# Designing a minibinder against a Streptomyces glyoxalase

The target is a glyoxalase from an unclassified Streptomyces. The site is formed mostly by its strands and neighbouring loops, and the binder is a helical protein of 89 residues.

Target sequence: MFVTLDDIRLTAPAGCGATLRTFYAELLGMREVTGPPVLAVRGGCWLTGEHGSAQLHLGIETPGPGTRTHPALRVRDIDALADRLRSHRAPVVWDDKHPGERRFYSLDPAGNRLEFLTPTD

Starting binder: GLEDLVFKLFQKLLQAANRKPPDEEAEKMIQELFRLVMELEDTDEDDEKAEKKLFKKAYKIMKKLIERYGEDVDDEEIRALFEEVEKLL

Folding the sequences together gives this model.
Amino acid sequence: MFVTLDDIRLTAPAGCGATLRTFYAELLGMREVTGPPVLAVRGGCWLTGEHGSAQLHLGIETPGPGTRTHPALRVRDIDALADRLRSHRAPVVWDDKHPGERRFYSLDPAGNRLEFLTPTD
Amino acid sequence: GLEDLVFKLFQKLLQAANRKPPDEEAEKMIQELFRLVMELEDTDEDDEKAEKKLFKKAYKIMKKLIERYGEDVDDEEIRALFEEVEKLL
Repeated sequence: MFVTLDDIRLTAPAGCGATLRTFYAELLGMREVTGPPVLAVRGGCWLTGEHGSAQLHLGIETPGPGTRTHPALRVRDIDALADRLRSHRAPVVWDDKHPGERRFYSLDPAGNRLEFLTPTD
Repeated sequence: GLEDLVFKLFQKLLQAANRKPPDEEAEKMIQELFRLVMELEDTDEDDEKAEKKLFKKAYKIMKKLIERYGEDVDDEEIRALFEEVEKLL
């Protein structure tokens, strides 16, 4: 039996505002898609990566207890993304402790932690 | 633990700052605070001296951000979280 990943949910205060849509759609290059109909009535938005490679749901929920769980997103041009994020108020912290990978951490405007990575070949 | 409380307080301060117009000084403090949070996660819990030094640095920055944004929204919640952090230092 194989389990298929449906989506990863992130918390957004008061729903999926313009700032969060700009961050994910314009800065990260994701596309907003129509979420499942039964969930659409609760608000928020669904986002997917290139060719549907990742699905994120920005939902209106009370945050759980302090969690460090976060999405990890593969990036083709990681330096360009880091520069774009820094120029748009997102903090960037590089993690160079893992040979064979380049990665950095950032935060979306709601404070959700994000990890971006690319293999080094 | 204290790391989780610091990150939760940091998230609240970030949200408050993002509801206000861009502020280059605050953005520098947020960048440094995020760096300190990530460094705390990489610090051995058995090295209490190094860990406490990092928490003190983060505390100073959080205090400045609270002075800057703590009067806007969620002030009572931000103060409560800050007091919990102070109690544990």

On the target, Pro91, Val93, Tyr105 and Leu107 form a largely hydrophobic patch, with the positively charged Arg68, Arg89, Lys97 and Arg113 nearby. Every structure and binding outcome here is computed, not measured.

Each round mutates the parent sequence, meaning the best binder so far. Mutated residues always belong to the binder.

1. Phe10Tyr/Ala17Ser/Pro21Leu/Ile30Glu spans helix 1, the following loop and helix 2. Phe10 rests on target Leu107, Ala17's backbone hydrogen-bonds to target Arg89, and Pro21 and Ile30 graze target Arg89 and Pro91, respectively. The mutations leave the predicted hold far looser than the parent sequence's. No reliable bound structure emerges. Added polarity near the hydrophobic patch may hurt, but no single mutation can be blamed.

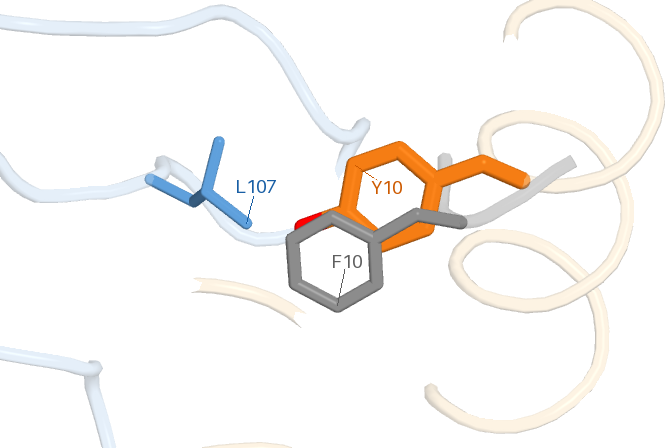
Phe10Tyr beside target Leu107, with the old side chain gray, the new one orange and the target blue. Here and below, any dashes link polar atoms that lie close in one sampled model; the text counts only contacts that most of the models share.

2. Gln31Glu replaces a helix 2 amide that lies against target Pro91 and hydrogen-bonds to the backbone of target Val92. This variant's predicted binding is weaker than the parent sequence's. Glu31 keeps the proline contact and gains a salt bridge to target Arg86, but the backbone bond disappears, along with some helix 1 contacts. A likely reason is that glutamate, unlike glutamine, cannot donate a hydrogen bond to a carbonyl.

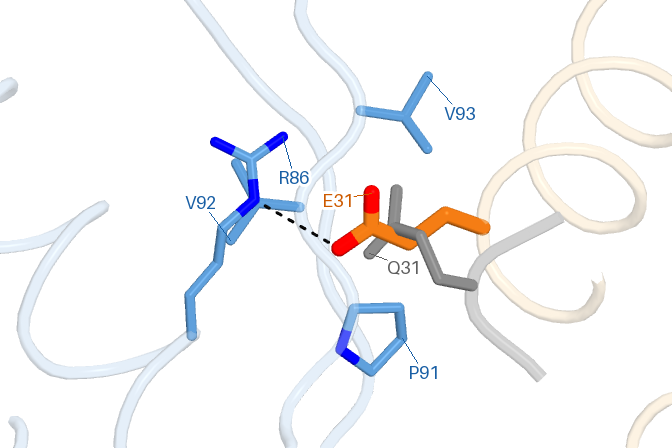
Gln31Glu with target Arg86, Pro91, Val92 and Val93.

3. Phe34Trp enlarges a helix 2 ring nestled among target Pro91, Val93, Tyr105, Ser106 and Leu107. If it goes ahead, the parent sequence is expected to be much the better binder. The variant cannot be placed with confidence, suggesting that tryptophan is too bulky for this spot.

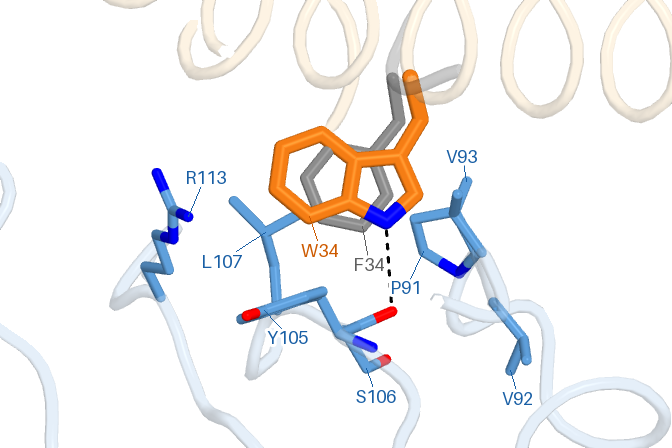
Phe34Trp among target Pro91, Val93, Tyr105 and Leu107.

4. Glu3Ala/Gln11Arg/Pro22Glu/Gln31Met alters both interface helices and their connecting loop. Glu3 pairs with target Arg68, Pro22 leans on target Arg89, and the glutamines bond to the target backbone at Gly111 and Val92. Together, the mutations loosen the modelled grip. The bound arrangement is uncertain, so the contacts cannot say which change is responsible.

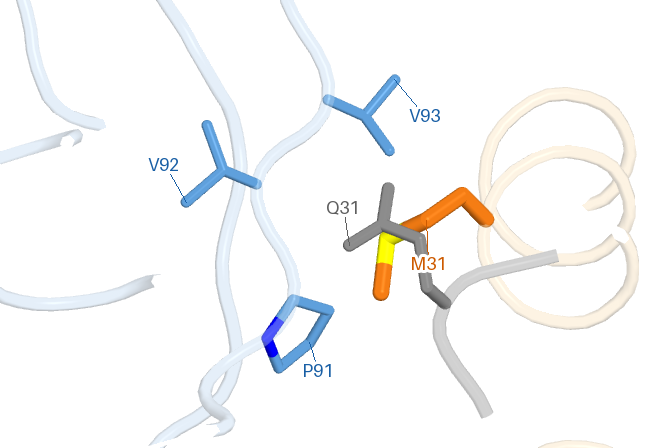
Gln31Met with target Pro91, Val92 and Val93.

5. Gln15Ile replaces a helix 1 residue that touches target Ala110 and hydrogen-bonds to its backbone. Predicted binding is about on par with the parent sequence, which stays. Ile15 still touches the alanine without the bond, and binder Asn18 loses its bond to target Pro109. Hydrophobic contact may roughly offset these losses.

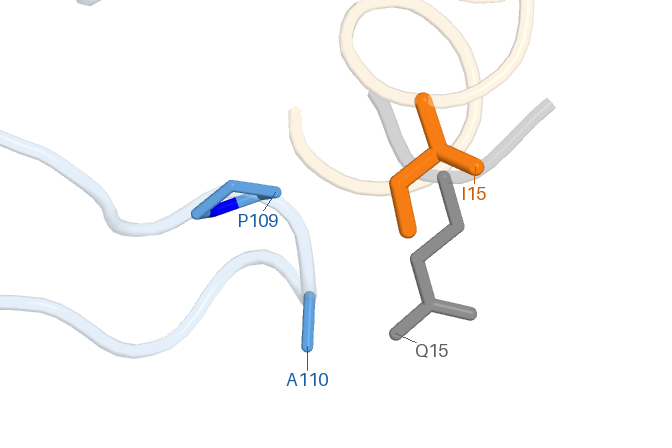
Gln15Ile beside target Pro109 and Ala110.

6. Glu3Arg/Gln31Phe/Phe34Tyr/Arg35Val reverses the charge facing target Arg68 and changes three helix 2 residues. Gln31 bonds to target Val92, Phe34 covers the hydrophobic patch, and Arg35 skims target Val93. With these changes, the parent sequence is predicted to be the better binder by far. No dependable complex results. Charge repulsion, a lost hydrogen bond and a buried hydroxyl are all plausible causes.

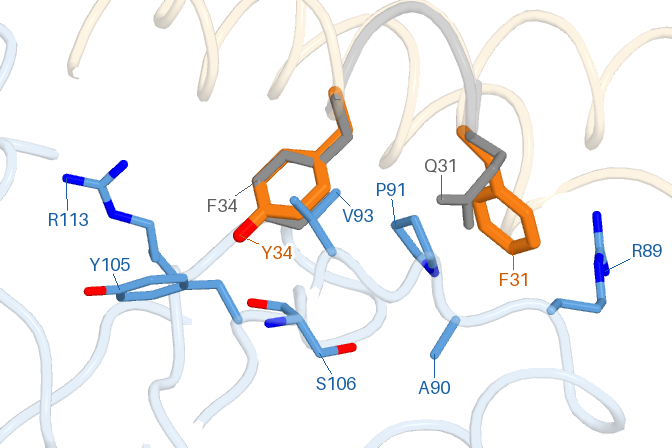
Phe34Tyr and Gln31Phe, laid onto the earlier design's pose, near target Pro91, Val93 and Tyr105.

7. Leu14Val shortens a helix 1 side chain resting on target Leu107. It leaves the computed hold about as it was, and is not carried forward. Val14 meets target Gly111 instead, suggesting that this position tolerates a smaller hydrophobic residue.

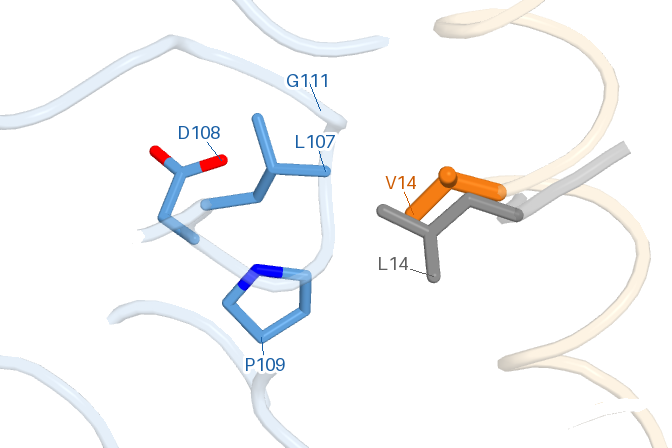
Leu14Val with target Leu107, Asp108, Pro109 and Gly111.

8. Phe34Leu/Arg35Trp replaces the ring on the hydrophobic patch and its neighbour, which only brushes target Val93. The pair's predicted binding is weaker than the parent sequence's. Leu34 reaches the same residues as phenylalanine, Trp35 settles on target Val93, and binder Glu39 pairs with target Lys97. Leucine may fill the space less well, though its effect is not isolated.

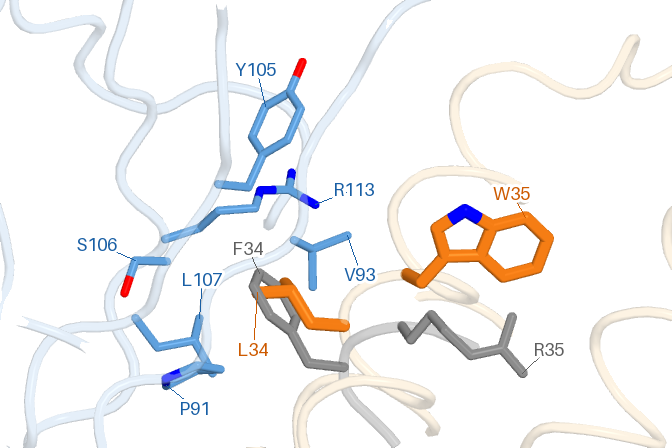
Phe34Leu/Arg35Trp near target Pro91, Val93, Tyr105 and Leu107.

9. Asn18Arg/Lys20Met changes the end of helix 1 and the next loop. Asn18 touches target Pro109 and bonds to its backbone, while Lys20 hardly reaches target Arg89. If both go ahead, the parent sequence is expected to bind better. Arg18 now bonds to the backbone of target Arg89, and Met20's backbone bonds to that residue too, but binder Pro22 loses contact with it. The new bonds may not repay those lost interactions.

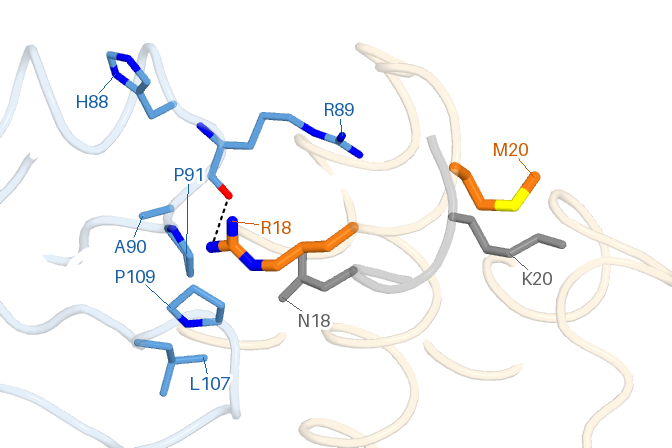
Asn18Arg/Lys20Met near target His88, Arg89 and Pro109.

10. Phe34Leu/Glu41Gln changes the ring on the patch and neutralizes the helix 2 partner of target Arg113. This leaves the predicted hold looser. Leu34 keeps the patch contacts and reaches target Arg113, but Gln41 makes only glancing contacts, and binder Phe7 shifts from target Leu107 to Thr67. The missing salt bridge and the missing ring could both contribute.

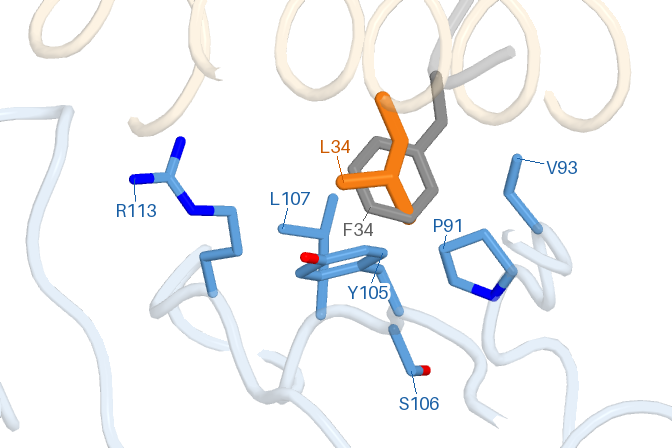
Phe34Leu among target Pro91, Val93, Tyr105, Leu107 and Arg113.

11. Phe7Arg/Pro22Glu/Met38Leu/Lys52Arg reaches across three helices and a loop. Phe7 contacts target Leu107, Pro22 meets target Arg89, and Met38 lies against target Val93, Tyr105 and Arg113. Lys52, in helix 3, has no lasting contact. Predicted binding is stronger, and this variant becomes the parent sequence. Arg7 moves to target Gly66, Glu22 stays on target Arg89, Leu38 retains target Val93 and Tyr105, and Arg52 remains uninvolved. Binder Gln11 switches its backbone partner from target Gly111 to Ala110. The contacts do not readily explain the gain, especially as Arg7 sits near the like charge of target Arg68.

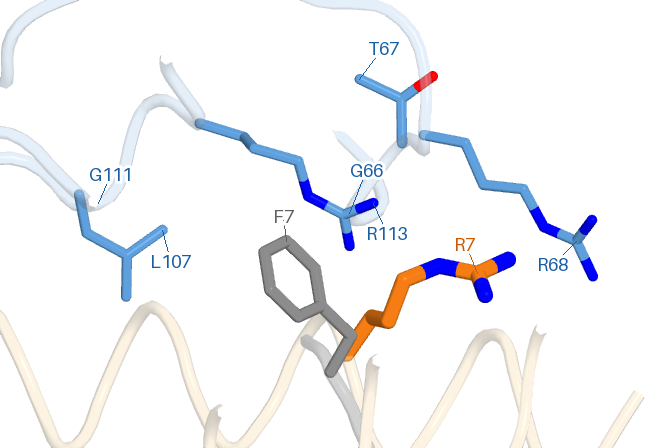
Phe7Arg with target Gly66, Thr67, Arg68 and Leu107.

12. Leu38Thr puts a small polar residue where helix 2 meets target Val93 and Tyr105. If it goes ahead, the parent sequence is predicted to bind far better. The variant finds no convincing placement. Threonine is probably too short and polar to cover the surface that leucine and methionine both reach.

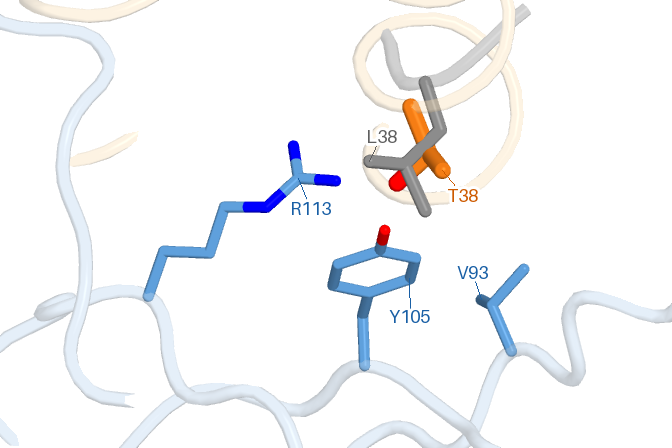
Leu38Thr beside target Val93, Tyr105 and Arg113.

13. Lys20Phe/Gln31Val replaces a loop residue whose backbone now bonds to target Arg89, and the amide bonded to target Val92. The modelled grip ends up looser than the parent sequence's. Phe20 has no stable contact, Val31 keeps only target Pro91, and binder Gln11 and Gln15 lose their bonds to target Ala110. As in round 2, losing the amide probably hurts, though Phe20 may share the blame.

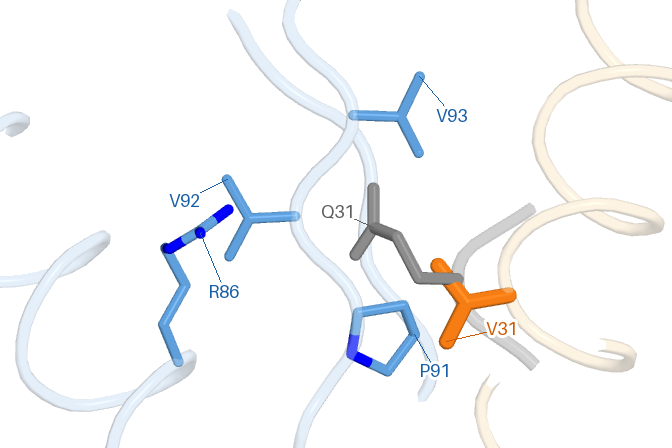
Gln31Val with target Arg86, Pro91, Val92 and Val93.

14. Lys8Ala/Gln11Arg changes helix 1, where Lys8 lies against target Pro65 and Gln11 touches target Gly111 while bonding to the Ala110 backbone. This variant's computed binding is stronger, so both mutations are carried forward. Ala8 makes only faint contact. Arg11 hydrogen-bonds to target Asn112 and the backbones of target Thr11, Ala110 and Gly111, and forms a salt bridge with target Glu61, as does binder Lys12. Arginine's reach and multiple donors plausibly help, perhaps with room made by alanine. Gln11Arg also appears in round 4, a reminder that a group's outcome is no verdict on each member.

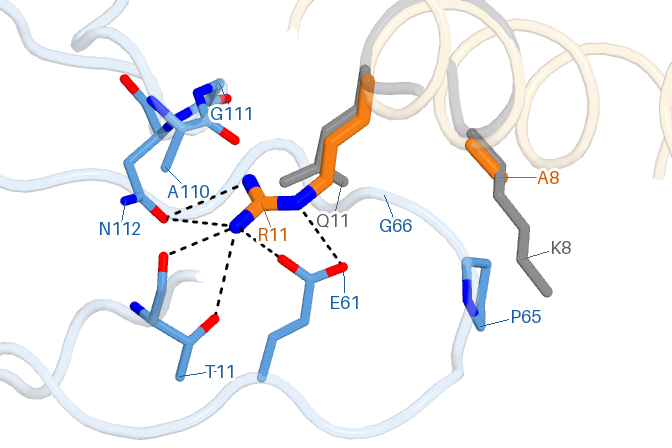
Lys8Ala/Gln11Arg near target Thr11, Glu61, Pro65, Ala110, Gly111 and Asn112.

15. Phe34Ile swaps the ring on the target's hydrophobic patch for a side chain branched near the backbone. With this swap, the parent sequence is expected to be by far the better binder. No trustworthy bound structure appears. Alongside the other substitutions here, this suggests that phenylalanine's size and flat shape matter as well as its hydrophobicity.

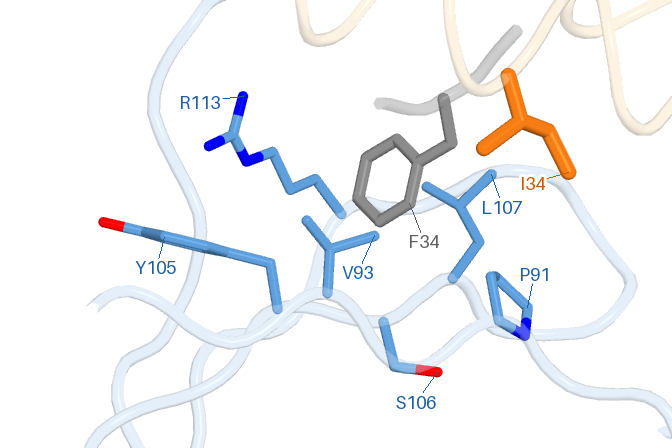
Phe34Ile among target Pro91, Val93, Tyr105 and Leu107.

16. Gln15Ile returns, now replacing a glutamine that touches target Pro13 and Ala110 and bonds to target Glu61 and the Ala110 backbone. It leaves the predicted hold tighter and joins the parent sequence. Ile15 sits against target Pro63 and Ala110. Binder Arg11 trades its links to target Thr11 and Glu61 for the Gly64 backbone, and binder Glu41 replaces Glu3 as the partner of target Arg68. The proline contact, absent in round 5, may explain why the same mutation helps in this new background.

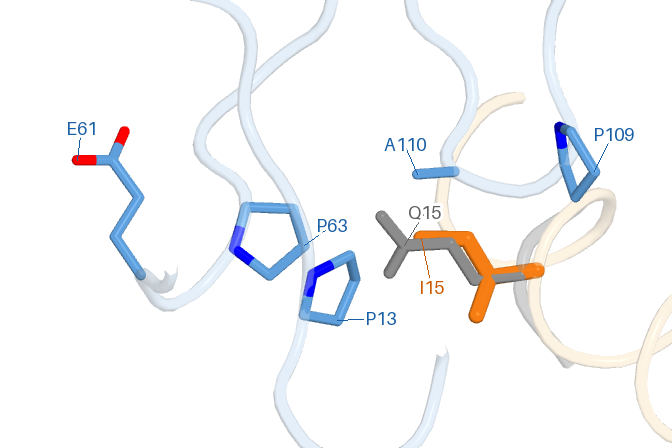
Gln15Ile with target Pro13, Glu61, Pro63, Pro109 and Ala110.

The best design overall comes from round 16 and carries Phe7Arg/Lys8Ala/Gln11Arg/Gln15Ile/Pro22Glu/Met38Leu/Lys52Arg. It is predicted to bind far better than the starting binder, with a confidently modelled interface.

Final binder: GLEDLVRALFRKLLIAANRKPEDEEAEKMIQELFRLVLELEDTDEDDEKAERKLFKKAYKIMKKLIERYGEDVDDEEIRALFEEVEKLL

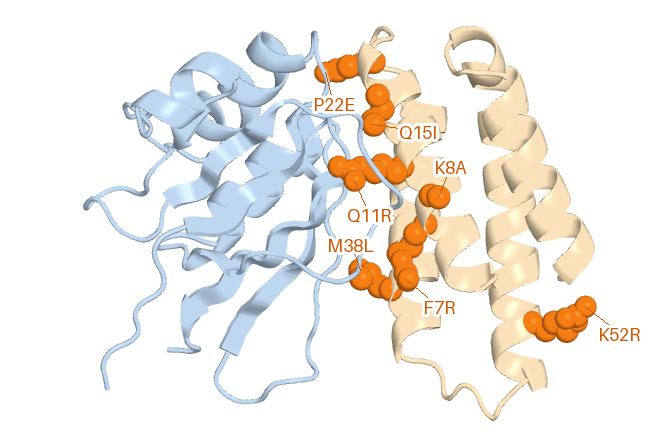
The final complex, with the target pale blue, the binder pale orange and side chains that differ from the start as orange spheres.

What does this target want from a binder? The predictions favor a closely fitted hydrophobic centre, with phenylalanine at binder position 34 and leucine at 38 covering the patch around target Val93 and Tyr105. Binder Phe10 and Leu14 extend that cover over target Leu107, and valine is tolerated at 14.

Around this centre, they favor hydrogen-bond donors that reach the target's backbone: glutamine at binder position 31 and arginine at 11, the latter alongside Ala8. In that setting, isoleucine is preferred at 15. Binder Asn18 bonds to target Arg89, while the acidic Glu41 and Asp42 meet target Arg68, Arg113 and Lys97, though none of these three binder residues is tested alone.

The predictions argue against a larger ring or an aliphatic residue at 34, a small polar residue at 38, and giving up the amide at 31, even in exchange for a salt bridge.